Nanobody variants against a Piscirickettsia salmonis nucleotidyl transferase

The target is a polymerase-type nucleotidyl transferase from Piscirickettsia salmonis, or possibly one domain of it. The site spans helices, strands and loops, and mixes acidic side chains with hydrophobic patches.

Target sequence: MNHGLPERTVKTLQGIFKAHSVVEKVILFGSRAKGNFKEYSDIDLALVGKVDYSLANKVKSEIEESDIPYEVDVCAYAEVDNSAFKKAIDDTGIVFYEK

Starting nanobody (VHH), 126 residues: QVQLVETGGGLVQPGGSLRLSCTASGFTISNYYLRWVRQAPGKGLEWLSGIKADDGKITYADSVKGRFTISRDNAKNTLYLQMNSLQPDDTAVYFCAAGQVFLDYGHVYENRKHYWGQGTQVTVSS

A model of the two together, with the target as the first chain:
Amino acid sequence: MNHGLPERTVKTLQGIFKAHSVVEKVILFGSRAKGNFKEYSDIDLALVGKVDYSLANKVKSEIEESDIPYEVDVCAYAEVDNSAFKKAIDDTGIVFYEK
Amino acid sequence: QVQLVETGGGLVQPGGSLRLSCTASGFTISNYYLRWVRQAPGKGLEWLSGIKADDGKITYADSVKGRFTISRDNAKNTLYLQMNSLQPDDTAVYFCAAGQVFLDYGHVYENRKHYWGQGTQVTVSS
């Protein structure tokens, strides 16, 4: 599936994830995973692993200090308690990064 | 209705200065990740600078560091970009963007608010 992100953006994101060894994989969901994105569409990411709310916020902060122009949303998959939201990730998400 | 509106673009000579403004209507900018992004003709989006929502930390792209200054005035609900020492390769449409940051997962997807302005043209030419 084509998420429409520039190679530079993908490399920057994956470099950030690699620095956090507890992140086992990252799921891209939302419009970019479904293929109905626009150039400026958000990047929606779910971190899978021994990842809590605090680490997800730290990753978000690191992304905000990088050269990524898009809005990026980061959640910790294990801590998602909304069943409809978790199902949306499971049903439409694609693997963006795997350790 | 909710919007961001950029003003202050125009034609300027190399070495010149411009100050861009981005005024929000329908929401307050104080709790948003604020940034300036530009798009040169035929190019992708380029991030320039941002102000983080949580601690207000300001960061700049290397290409503009020392020449551009981001700031905000929460009372006027306005984000600014002061651009000095402009060169022809700064020619682009300049966008402001605001992303609401939630610390709570339950709000990240369903209620997250993000906004982009319509853009303002900056042309640097002799």

Numbering is sequential along each chain and follows no antibody scheme. All structures and binding effects described here are computed, and none is measured. Each variant makes one replacement in the incumbent, the best design so far.

The first variant has arginine in place of His114, a CDR3 residue that hydrogen-bonds to target Asp42 and rests against Glu71. The predicted consequence is greatly weakened binding. No reliable bound arrangement emerges, and the contacts do not explain why, in this sequence, arginine fares so badly beside acidic residues.

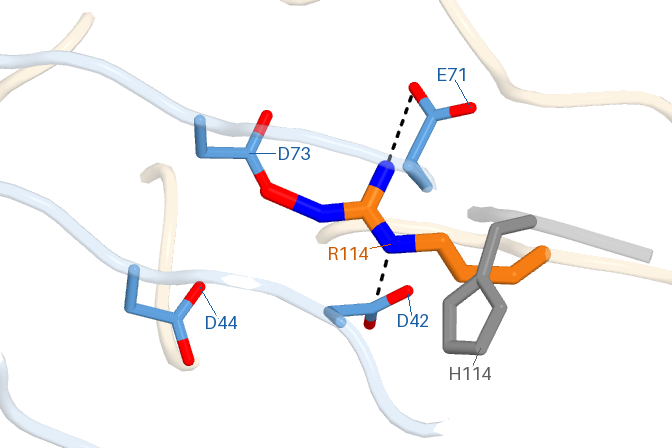
Arginine in place of His114 near target Asp42, Asp44, Glu71 and Asp73, with the old side chain gray, the new one orange and target residues blue. Each close-up shows one of several predicted models, with close polar atoms joined by dashes; the description keeps to bonds found in a majority of the models.

Threonine in place of Val101 alters a CDR3 residue with no persistent target contact. In the modelled complex this enhances affinity, and the variant becomes the incumbent. Thr101 only grazes target Glu64; a hydroxyl may suit this polar neighborhood better than a methyl group.

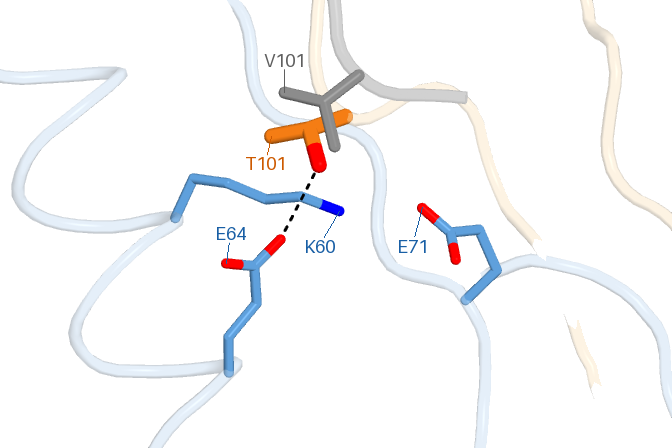
Threonine in place of Val101, with target Lys60, Glu64 and Glu71.

Threonine in place of Phe102 removes a CDR3 ring that brushes target Asn57 and Val74. The computed verdict is neutral for binding, and Phe102 stays. Thr102 makes no lasting contact, while binder His107 gains a hydrogen bond to target Asp81. The ring probably contributes little.

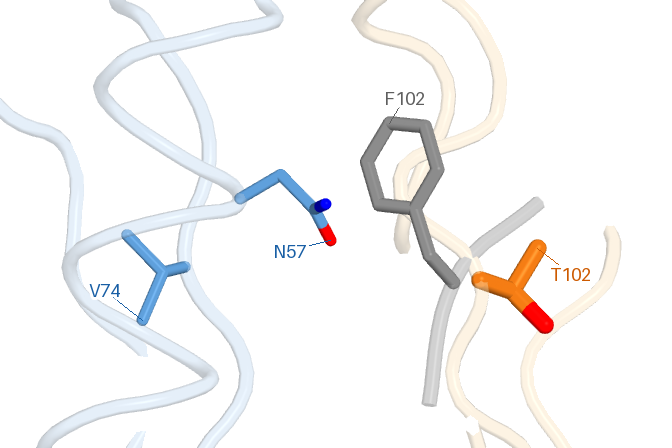
Threonine in place of Phe102, with target Asn57 and Val74.

Next comes tyrosine in place of CDR3 Val108, which meets target Asp73 in the starting design but has no regular partner in the incumbent. The predicted consequence is strengthened binding, and Tyr108 is carried forward. It also lacks a regular partner, but binder Arg112 gains a salt bridge to target Asp44, suggesting an indirect effect through loop shape.

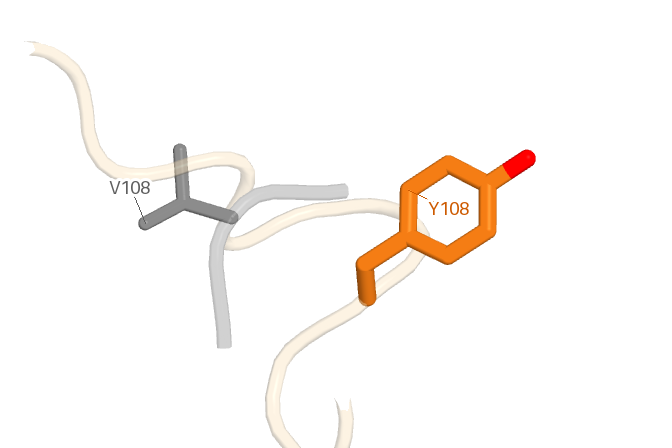
Tyrosine in place of Val108, with the old binder laid onto the new pose.

Arginine in place of Lys52 changes a CDR2 residue that hydrogen-bonds to target Ser61 and forms a salt bridge with Glu65. This is modelled as an affinity-reducing change, and Lys52 remains. Arg52 keeps those bonds and adds a salt bridge to target Glu64, while its packing shifts from Glu65 to Glu64. The broader tip may fit this helix less well despite the added pairing.

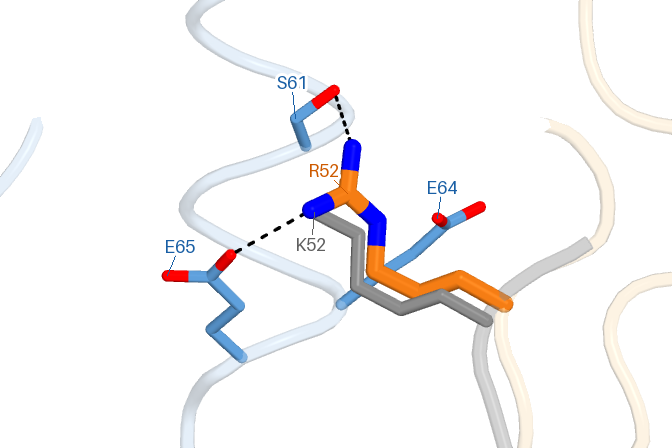
Arginine in place of Lys52, with target Ser61, Glu64 and Glu65.

Glutamate in place of Leu103 puts a charge where CDR3 lightly touches target Tyr53, Val74 and Cys75. The computed verdict is destabilizing for binding, so the incumbent stands. Glu103 finds no stable partner, binder Tyr105 loses target Tyr53, and binder Arg112 loses its bridge to target Asp44. A carboxylate is probably ill suited to this largely nonpolar patch.

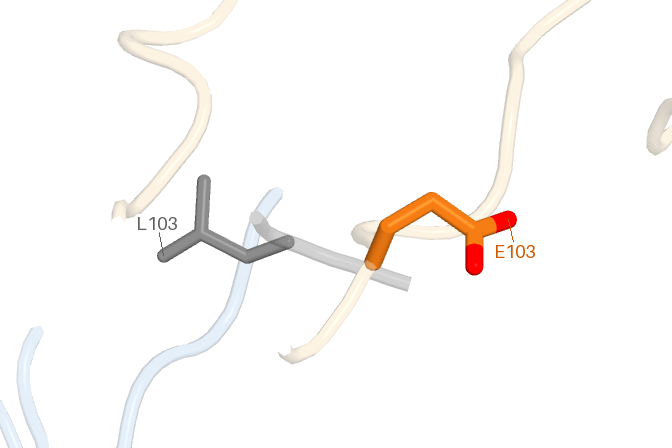
Glutamate in place of Leu103, with the old binder laid onto the new pose.

Lysine in place of His114 exchanges the ring that contacts target Asp42 and Glu71 for a flexible amine. The expected consequence is preserved binding, and His114 is retained. Lys114 forms salt bridges with target Asp42 and Asp73, while binder Arg112 trades target Asp44 for Glu71 and approaches the like-charged Lys60. These gains and costs may cancel.

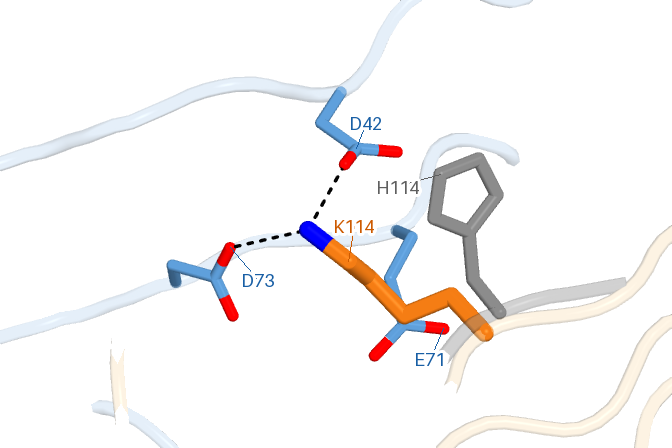
Lysine in place of His114, with target Asp42, Glu71 and Asp73.

Asparagine in place of Gly99 adds a side chain where CDR3 just reaches target Glu71. Modelled affinity falls sharply, and the variant is set aside. The binder has no dependable placement on the target, perhaps because this position lacks room or needs glycine's backbone freedom.

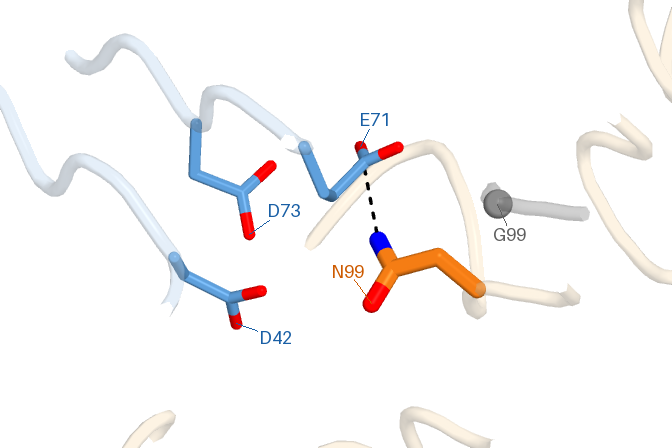
Asparagine in place of Gly99, with target Asp42, Glu71 and Asp73.

Glutamate in place of His107 changes a CDR3 residue without sustained target contact. The computed verdict is stabilizing for binding, making this the incumbent. Glu107 merely skims target Asn82 and Phe85, but binder Tyr105 now lies against target Ala76, Glu79 and Val80. The benefit may come from better seating of that tyrosine.

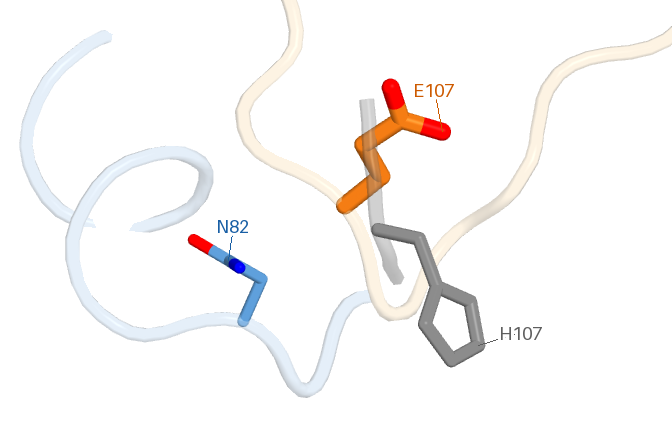
Glutamate in place of His107, with target Asn82.

Histidine in place of Gly99 introduces a ring at the glycine's glancing contact with target Glu71. The predicted consequence is much weaker binding, and Gly99 is kept. As with asparagine, no well-defined complex results, which supports the inference that a sizable side chain cannot be accommodated.

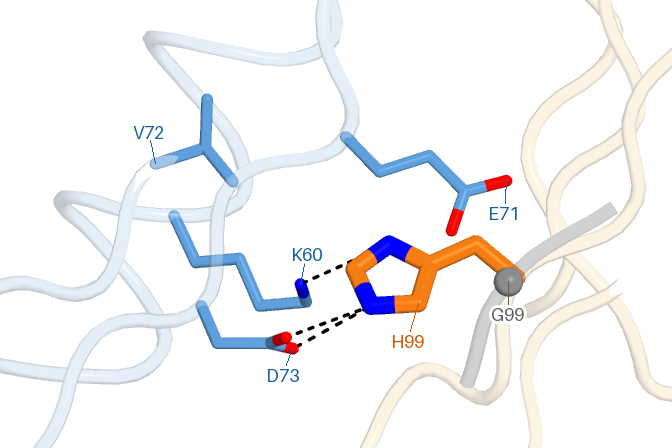
Histidine in place of Gly99, with target Lys60, Glu71, Val72 and Asp73.

Histidine in place of Arg112 shortens a CDR3 residue that now forms salt bridges with target Asp42, Asp44 and Asp73. In the modelled complex the change is affinity-neutral, and Arg112 stays. His112 hydrogen-bonds to target Asp73 and rests on it, and binder Thr101 settles against target Glu64. These contacts may compensate for the lost bridges.

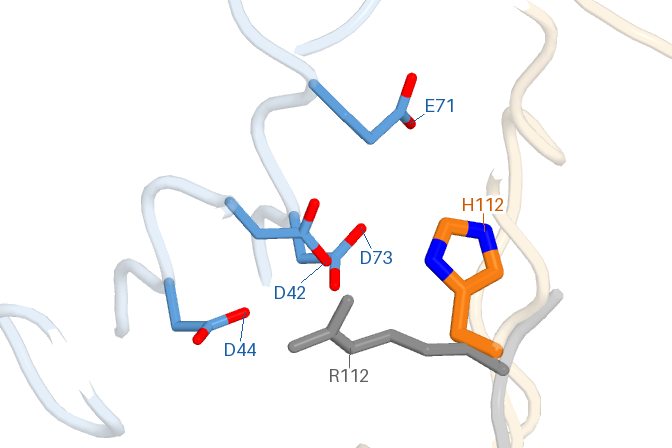
Histidine in place of Arg112, with target Asp42, Asp44, Glu71 and Asp73.

Arginine in place of Tyr108 removes a ring that by now lies on target Ala84 and Phe85. The computed verdict is destabilizing for binding, leaving the incumbent unchanged. Arg108 scarcely reaches target Asn82. Binder Tyr109 gains target Val74 and Cys75, but binder Leu103 and Tyr105 lose target Cys75 and Ala76, respectively, suggesting an unfavorable shift of the loop.

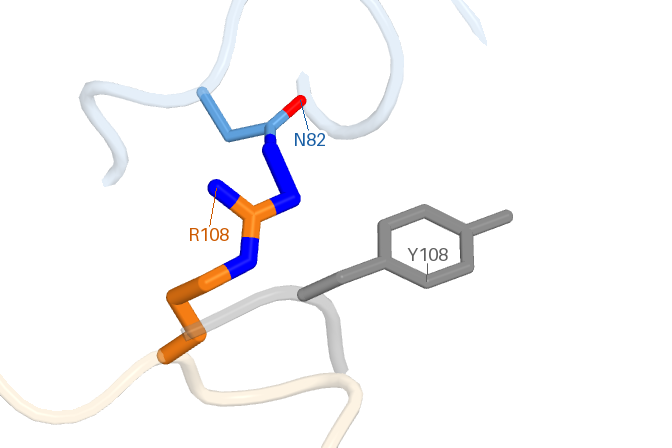
Arginine in place of Tyr108, with target Asn82 and the old binder laid onto the new pose.

Histidine in place of Lys52 removes the amine that engages target Ser61 and Glu65. The expected consequence is severely weakened binding, and lysine is retained. His52 sits against target Glu64 and Glu65 with neither the hydrogen bond nor the salt bridge. Taken with the arginine variant, this suggests that lysine's charge and slender shape both matter.

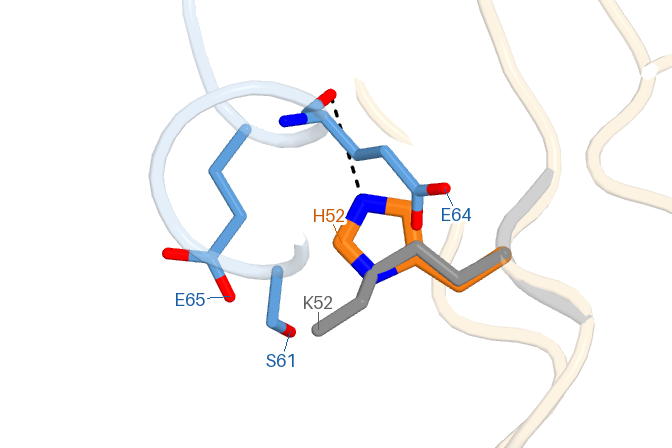
Histidine in place of Lys52, with target Ser61, Glu64 and Glu65.

Serine in place of Tyr108 puts a small polar group where the ring meets target Ala84 and Phe85. Modelled affinity is about the same, and Tyr108 remains. Ser108 has only faint contact with target Asn82 and Ala84. Ring packing thus seems dispensable, and valine and arginine may instead be penalized for branching and charge, respectively.

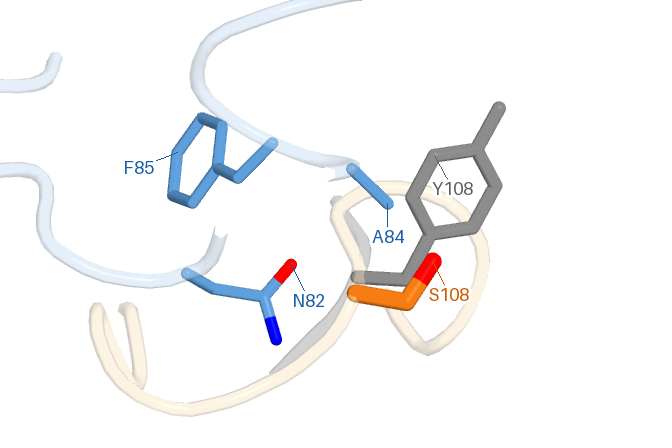
Serine in place of Tyr108, with target Asn82, Ala84 and Phe85.

Arginine in place of His114 is tried in the present incumbent, where the histidine touches and hydrogen-bonds to target Asp42. The computed verdict is stabilizing for binding, and the replacement is carried forward. Arg114 forms a salt bridge with target Asp42 and lies along Glu71. Binder Thr101 gains a backbone hydrogen bond to target Lys60 and contact with Glu64, and binder Leu103 gains target Val74. Meanwhile binder Arg112 gives up its bridge to target Asp42, and binder Trp116 leaves target Tyr40. The reversal from the first variant suggests that the intervening replacements let CDR3 accommodate arginine, though none can be singled out.

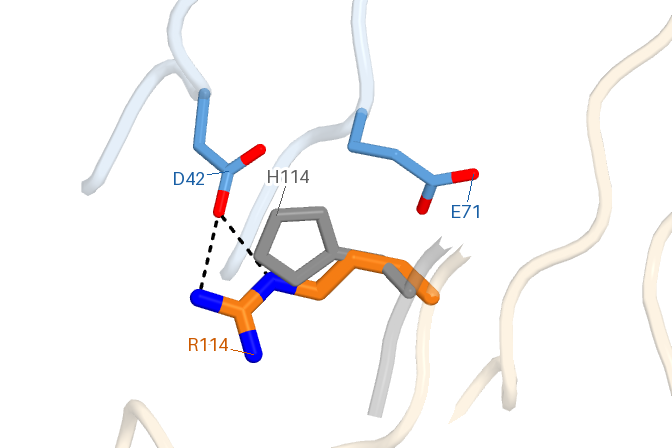
Arginine in place of His114, with target Asp42 and Glu71.

Asparagine in place of Arg35 shortens a CDR1 residue that hydrogen-bonds to the backbone of target Pro69 and forms a salt bridge with Glu71. Predicted affinity drops steeply, and Arg35 stays. No trustworthy binding geometry is found, probably because asparagine lacks the reach and charge to maintain these interactions.

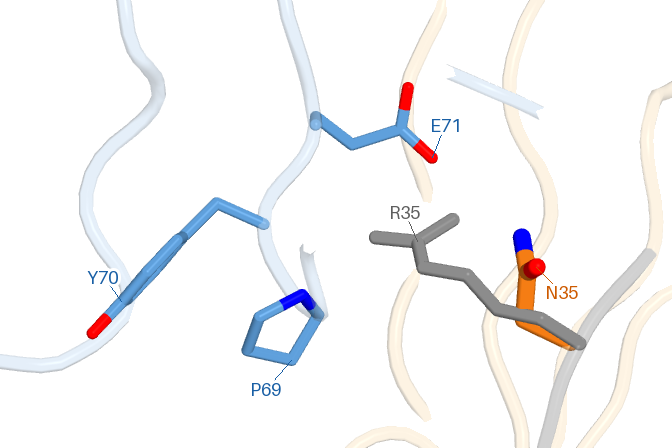
Asparagine in place of Arg35, laid onto the earlier design's pose, with target Pro69, Tyr70 and Glu71.

The best design overall carries Thr101, Glu107, Tyr108 and Arg114, and its predicted binding ranks far above that of the starting nanobody.

Final sequence: QVQLVETGGGLVQPGGSLRLSCTASGFTISNYYLRWVRQAPGKGLEWLSGIKADDGKITYADSVKGRFTISRDNAKNTLYLQMNSLQPDDTAVYFCAAGQTFLDYGEYYENRKRYWGQGTQVTVSS

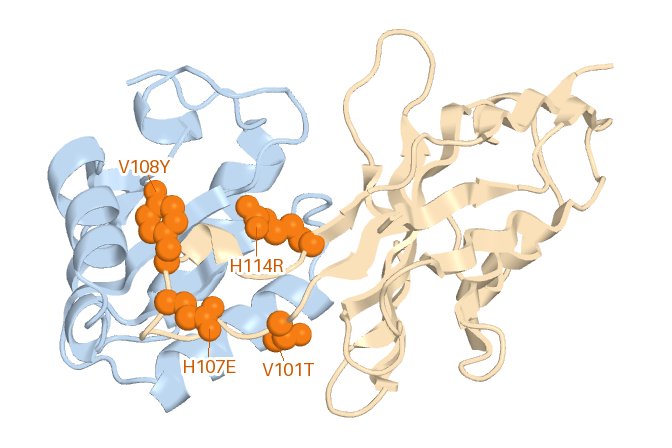
The final complex, with the target pale blue, the binder pale orange and side chains that differ from the start as orange spheres.

The predictions favor a binder that meets this target's acidic residues with well-fitted positive side chains: Arg35 at target Glu71, Lys52 at target Ser61 and Glu65, and, given the other CDR3 replacements, Arg114 at target Asp42. Binder position 112 accepts arginine or histidine. They also favor nonpolar contact, with binder Leu103 and Tyr105 around target Cys75. Binder Tyr109 on target Phe29 and Phe85, and framework Val37, Leu45 and Trp47 around target Pro69, extend the modelled interface, though no variant tests them. Elsewhere in CDR3, the preferences are threonine at 101, glutamate at 107, and tyrosine or serine at 108. They disfavor enlarging Gly99, an acid at 103, arginine at 108, a short neutral residue at 35, and arginine or histidine at 52.